# Fitting a minibinder to a DUF1905 domain

The surface this binder covers is mostly beta strand, edged by loops, with exposed aromatic side chains among polar and positively charged ones. It belongs to a DUF1905 domain-containing protein from Campylobacterota.

Target sequence: MCNTIQKSYKFKSVLIQPNGWVFAPLPSSLKIEAVHPFGRTPIVATIDNNSWNTSIWTQKDGQSMIAIPKKIRGSLCKGDTVKIKFIFDHDRFV

The starting design is a helical minibinder of 94 residues: SEEYVKKVLSSEEDLEEGFAMAFLMIQQEYDKLKKKKKKGLSKREQRIFDKAKEKLKEFQSVVDNGLSADAMIAAIASAMAAFKGESFFKNFFQ

Here is the predicted structure of the unmutated complex.
């Protein structure tokens, strides 16, 4: 039995919009190691079949977030729940 | 320094995400300290609160003036200088 092995992650997030930008907090159960300066880890993220290159930003307290750009966000705003899928973009780790 | 910010956040997408994330981190610390102010702030907390208020105005001005790359770089570097050694902003330090 041959299976394609590609680790993908998915989670639901209640969006926040504290400063005009929309962010999707990751659940605390997803532990993300920073790879690049400023606490970044490159990913390819997907919402509703729209994929884009971005990074997970992990703060000192372990809180991780994905910024959602305007072209992906559409009408989504503070308080909306979205399903997000992502894969690590290992080509951008170096 | 501005040179370091430009090197680390070299793409327009990375720079805008970094600006948005710095804005978020400062906003969260400001809001946290604003709530705590009812119970009294330490001298260090009061200084951070005042600096955060000032930086939020600077970041908002960059937004209001159209998010030029030079202005975003300057704002991030200015925040890094203002919050040197502060745990809530540690992701932006080497």

Every structure and binding effect here is a computational prediction, with no experimental measurement behind it. Each candidate is built from the running best, initially the starting design, and compared with it. Changes carry forward only when a candidate takes over that role.

## Helix 2 and the target's tryptophans

What happens with E17R and F19K? The binder's E17 hydrogen-bonds to target T54 and W57, while its F19 rests against target W21.

Prediction: The candidate underperforms badly in silico. It has no reliable placement on the target, so new contacts cannot be read. Losing a hydrogen-bond acceptor and an aromatic contact while adding positive charge could explain this.

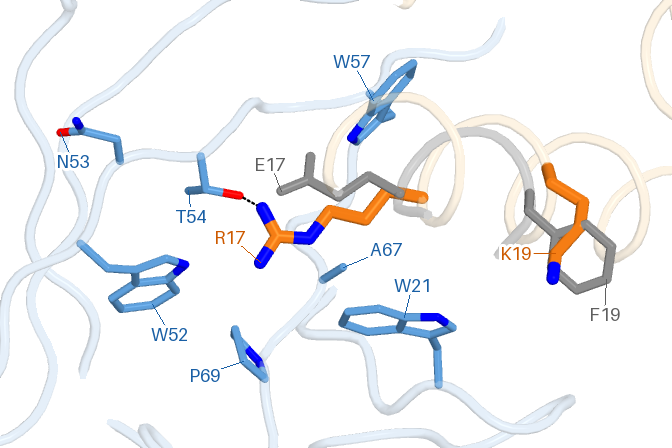
E17R and F19K near target W21, T54 and W57, with old side chains gray, new ones orange and target residues blue. Throughout, dashed lines are the polar contacts of just the one model drawn; a bond that most other predictions lack is treated as absent in the text.

How do A20F and F23L fare together? The binder's A20 sits against target W21 and F23, and the binder's own F23 touches target N19 and W21.

Prediction: They underperform in silico. F20 gains a backbone hydrogen bond to target N19 but leaves target F23. Binder positions 19, 23, 63 and 67 all lose W21, suggesting that the larger residue disrupts the fit around this tryptophan.

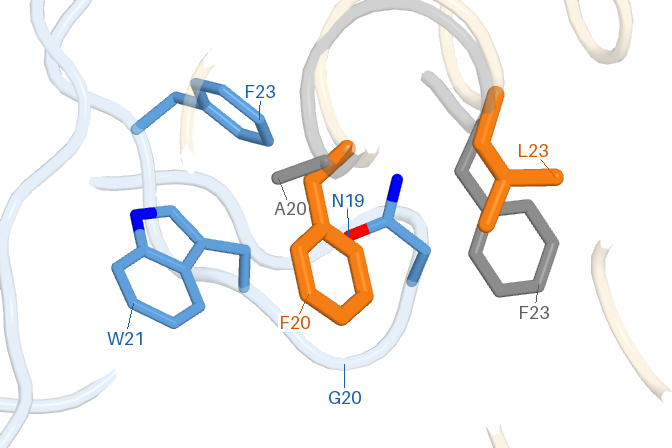
A20F and F23L with target N19, G20, W21 and F23.

What about a more polar pair, A20Y and F23Q, at the same two binder positions flanking target W21?

Prediction: This pair also underperforms in silico. Both new residues hydrogen-bond to target N19, Y20 through a backbone bond, but the same binder positions lose W21. The polar contacts apparently cannot make up for that packing.

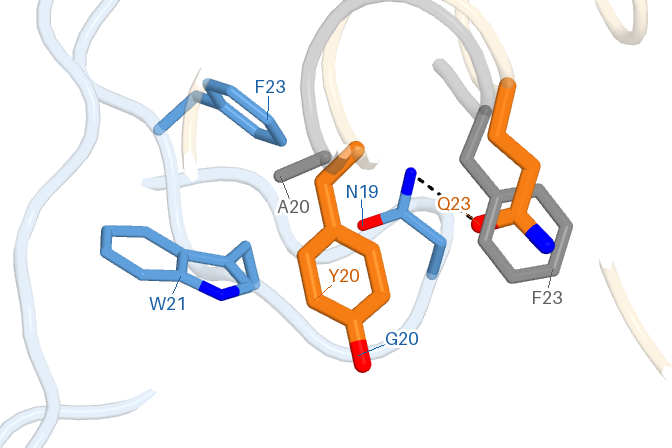
A20Y and F23Q with target N19, G20, W21 and F23.

Next, what comes of A20W with N91M? Besides A20's contacts with target W21 and F23, this involves the binder's N91, which touches target F38 and Q59 and hydrogen-bonds to the backbone of T58 and K60.

Prediction: In silico, the candidate underperforms. W20 meets target N19, G20 and W21, while binder F19, F23 and V63 lose W21. M91 touches target F38, G39 and W57 without the former hydrogen bonds. Either change could be responsible.

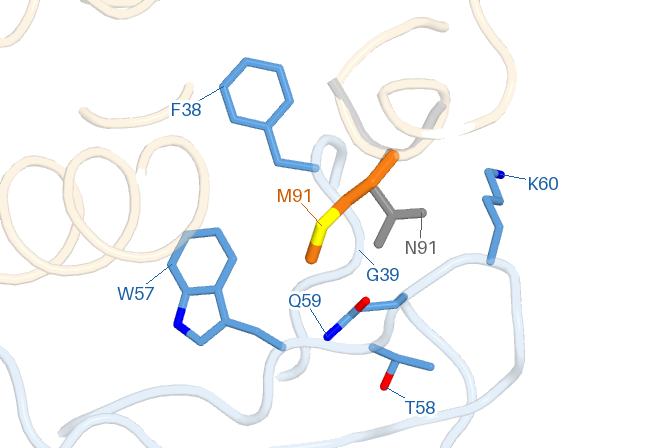
N91M with target F38, G39, W57, T58, Q59 and K60.

Where do L9Q and E17K lead? The binder's L9 lies against target F38 and R40, and E17 is the hydrogen-bond partner of target T54 and W57.

Prediction: The pair underperforms by a wide margin in silico, leaving the binder's position uncertain. Lysine, like arginine, cannot stand in for glutamate as an acceptor, though losing the hydrophobic leucine may also matter.

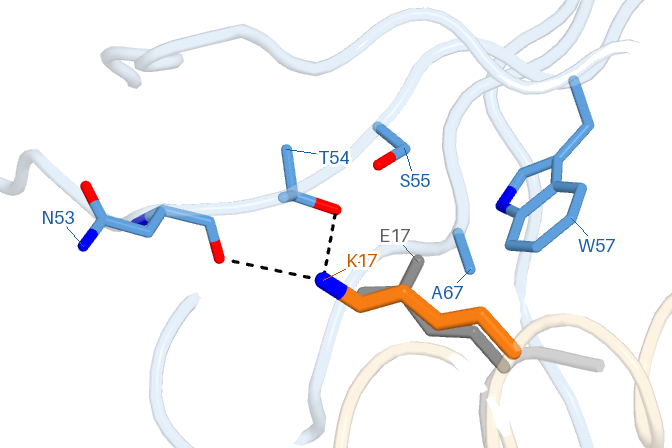
E17K with target N53, T54, S55, W57 and A67.

How does the interface respond to E17L and M21A? The binder's E17 bonds to target T54 and W57, and its M21 contacts target F23 and W57.

Prediction: This candidate underperforms heavily in silico. Both new residues touch W57, but the hydrogen bonds disappear and binder positions 20 and 21 lose target F23. Nonpolar contact this small probably replaces neither the bonds nor methionine's reach.

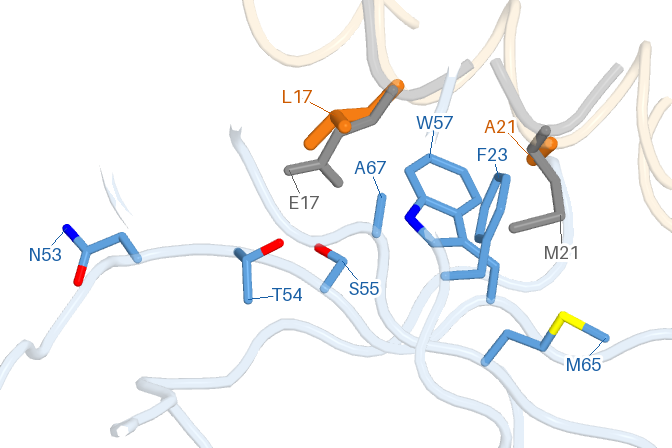
E17L and M21A with target F23, T54, W57 and M65.

What does F23I do alone? The binder's phenylalanine here leans on target N19 and W21.

Prediction: It performs about the same in silico and is not kept. I23 preserves both contacts, so an aromatic ring seems unnecessary at this position.

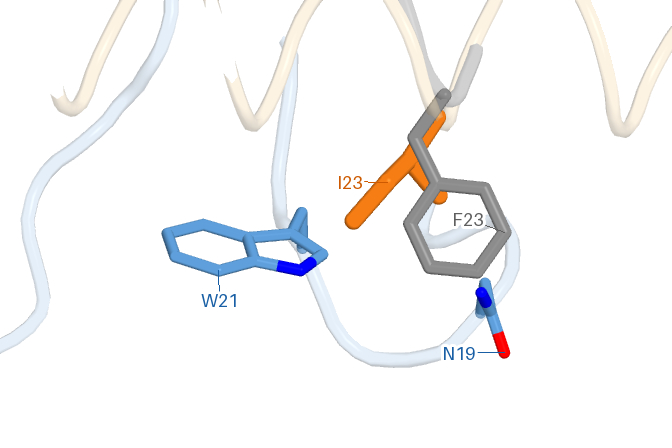
F23I beside target N19 and W21.

What is the effect of E17Y with Q94V? The binder's E17 hydrogen-bonds to target T54 and W57, while its terminal Q94 only grazes target P37.

Prediction: The candidate is roughly level in silico, so the starting design remains the running best. Y17 spreads across target W21, W57, A67 and P69, V94 settles against P37, and binder E16 gains a hydrogen bond to W21. Broad aromatic packing may offset the lost glutamate bonds, perhaps helped by the valine.

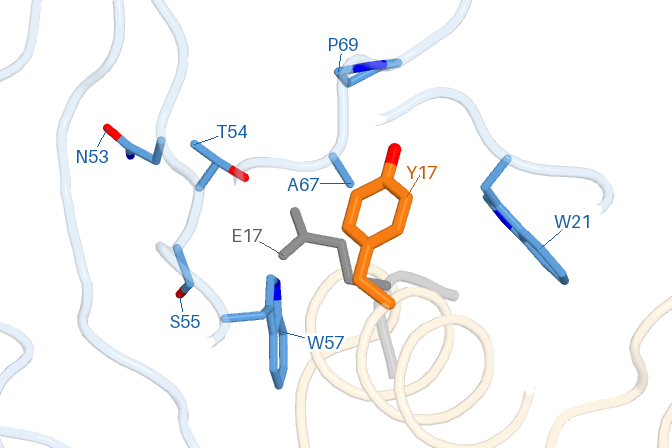
E17Y with target W21, T54, W57, A67 and P69.

## The target's F38 loop and the strand around Q59

How do L9R and F92L perform? Both original binder residues contact target F38, with L9 also reaching R40 and F92 reaching W57.

Prediction: They underperform in silico. R9 ends up near the like-charged target K71, L92 keeps only F38, and binder V8 loses target P37, F38 and R40. Repulsion and thinner hydrophobic cover are both plausible causes.

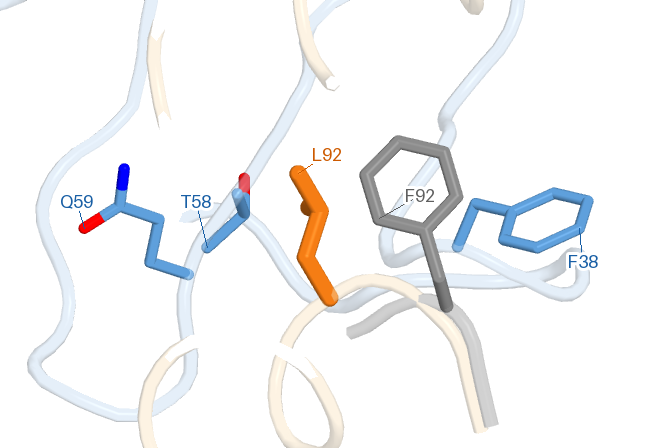
F92L with target F38, T58 and Q59, the old binder laid onto the new pose.

What follows from M25Q, at a binder methionine that lies against target Q59?

Prediction: It outperforms in silico and becomes the running best. Q25 still touches Q59, and a polar amide may suit that neighbor better, although no hydrogen bond appears between them. Elsewhere, binder E17 gains packing with target T54 and a bond to the S55 backbone, while binder N91 loses its bond to target T58.

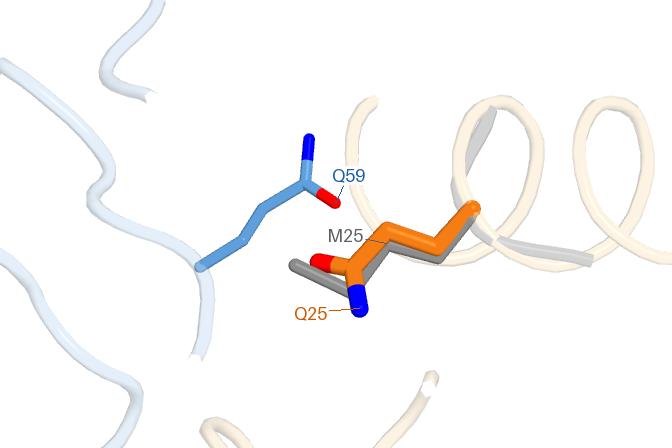
M25Q beside target Q59.

With Q25 in place, what do A20Y and S87D bring? The binder's A20 nestles against target W21 and F23, and its S87 touches target K60.

Prediction: The combination underperforms in silico. D87 forms a salt bridge with K60 and Y20 makes a backbone hydrogen bond to target N19. However, position 20 again loses target F23, and binder L67 loses W21. Bulk at 20 may outweigh any benefit from the charge pair.

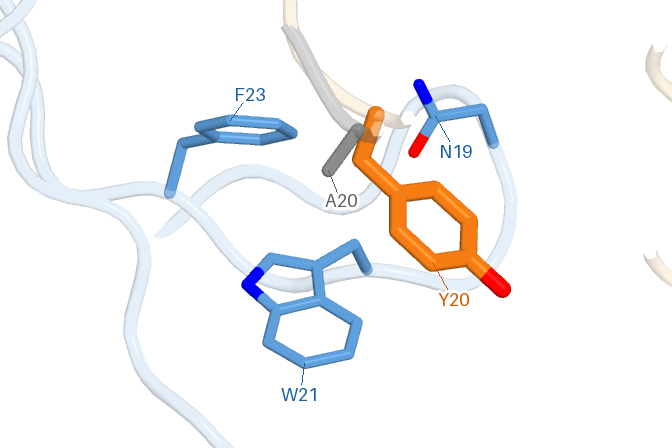
A20Y with target N19, W21 and F23.

And A20M with M21W? The binder's A20 contacts target W21 and F23, while its M21 lies across target F23, W57 and M65.

Prediction: Against the running best, this underperforms in silico. The new tryptophan keeps methionine's partners and adds target T58 and Q59. M20 loses target F23, and binder L67 comes away from target W21. Even a flexible side chain may be too large at 20, though the tryptophan's own effect cannot be separated.

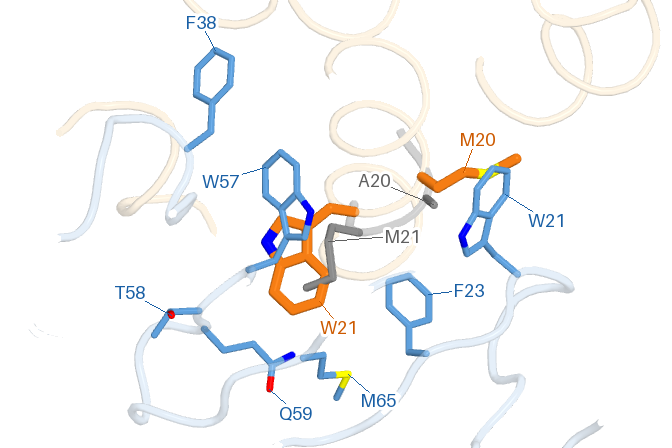
M21W and A20M with target W21, F23, W57, Q59 and M65.

## The rim of the interface

What do V8H and E13Q change? The binder's V8 touches target P37 and F38 and makes a backbone hydrogen bond to R40, whereas its E13 has no consistent partner on the target.

Prediction: The candidate outperforms in silico, and both changes join the running best. H8 retains P37 and F38 without the R40 bond, while Q13 hydrogen-bonds to the backbone of target N53. Binder L9 also gains target W57. Glutamine can donate a hydrogen bond where glutamate cannot, which may help, but neither change is tested alone.

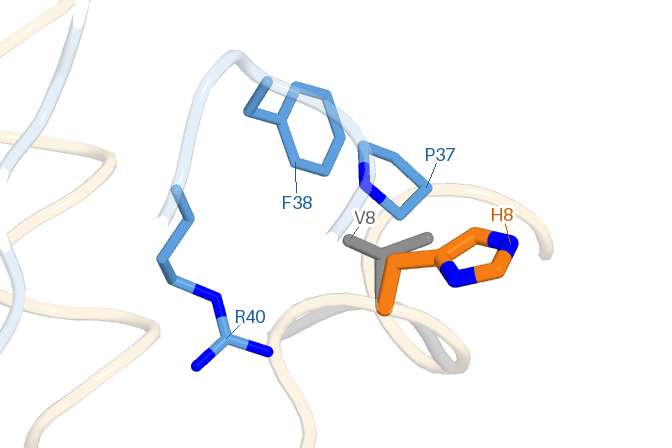
V8H with target P37, F38 and R40.

How about K90E and F93I? The binder's K90 lies against target K60, and its F93 makes no lasting target contact.

Prediction: Together they outperform in silico and are carried forward as the new running best. E90 forms a salt bridge with K60, while I93 still has no regular partner. Turning like charges into opposite ones is the likelier explanation, although an indirect contribution from I93 remains possible.

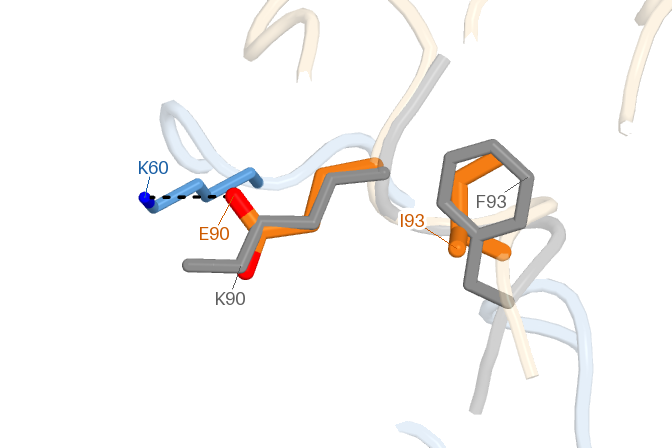
K90E and F93I, with target K60.

## Back along helix 2

What happens when F19L replaces a binder ring that rests on target W21?

Prediction: Performance is essentially unchanged in silico, and F19 stays. L19 still contacts W21, with some contacts gained and others lost elsewhere. Leucine seems to supply enough hydrophobic surface here.

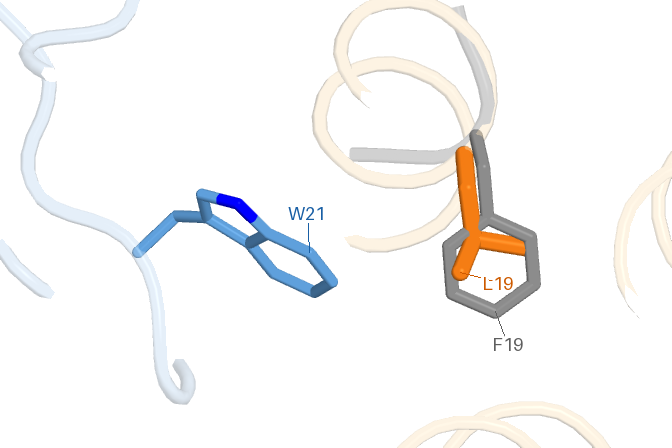
F19L beside target W21.

What results from E16K and G18L? The binder's E16 lies against target W21, and its G18 just brushes target W57.

Prediction: This candidate underperforms in silico. K16 has little contact with W21. L18 reaches target F38 and W57, but binder H8 loses F38 and binder L9 loses both. The added leucine may displace its neighbors, and the charge reversal may carry its own cost.

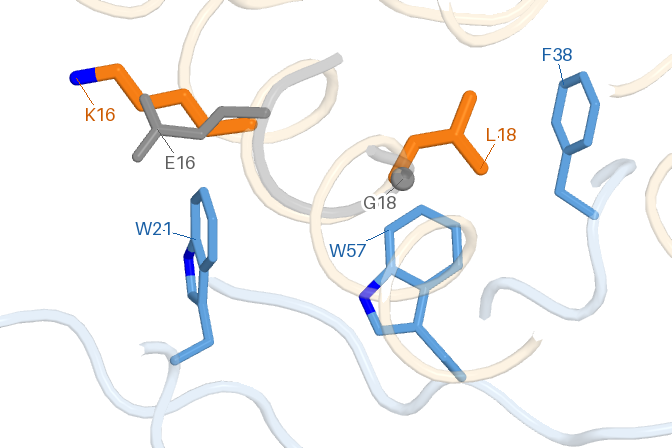
G18L and E16K with target W21, F38 and W57.

How do E17S and F23Y compare with the running best? The binder's E17 touches and hydrogen-bonds to target T54 and W57, while its F23 meets target N19 and W21.

Prediction: They underperform sharply in silico. Y23 keeps both partners, but S17 only touches W57, with no hydrogen bonds. Serine is probably too short to provide either glutamate's bonds or tyrosine's broad packing, though Y23 cannot be ruled out as a contributor.

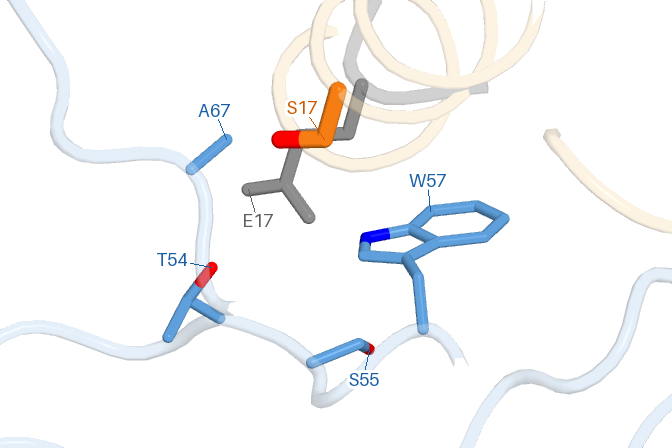
E17S with target T54, S55, W57 and A67.

## What this target wants from a binder

The best design overall carries V8H, E13Q, M25Q, K90E and F93I. It far outperforms the starting design in silico, and its interface is predicted with confidence.

Final sequence: SEEYVKKHLSSEQDLEEGFAMAFLQIQQEYDKLKKKKKKGLSKREQRIFDKAKEKLKEFQSVVDNGLSADAMIAAIASAMAAFKGESFFENFIQ

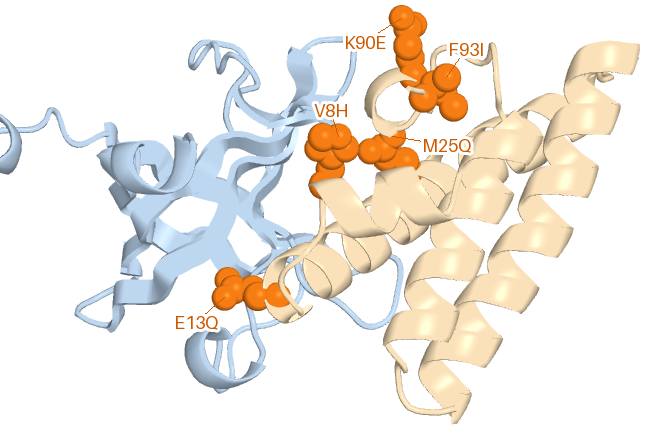
The final complex, with the target pale blue, the binder pale orange and side chains that differ from the start as orange spheres.

The predictions favor hydrophobic cover for the target's exposed aromatics. Binder positions 19, 20, 23, 63 and 67 surround target W21, with leucine tolerated at 19 and isoleucine at 23. Alanine is preferred at 20: every candidate with something larger underperforms, although each carries a second change. Binder M21 and L24 cover the strands around target M65, while Y4, H8, L9, M80, N91 and F92 gather around target F38.

At binder position 17, the predictions favor glutamate bonded to target T54 and W57, with tyrosine a possible alternative seen only alongside Q94V. Candidates with arginine, lysine, leucine or serine there, each paired with another change, fare far worse.

Around the rim, the favored design places glutamines at 13 and 25, facing the target's N53 backbone and Q59, and acidic D14 and E90 opposite target R40 and K60. The predictions argue against adding positive charge near the target's basic residues, or adding bulk that displaces existing contacts with target W21 and F38.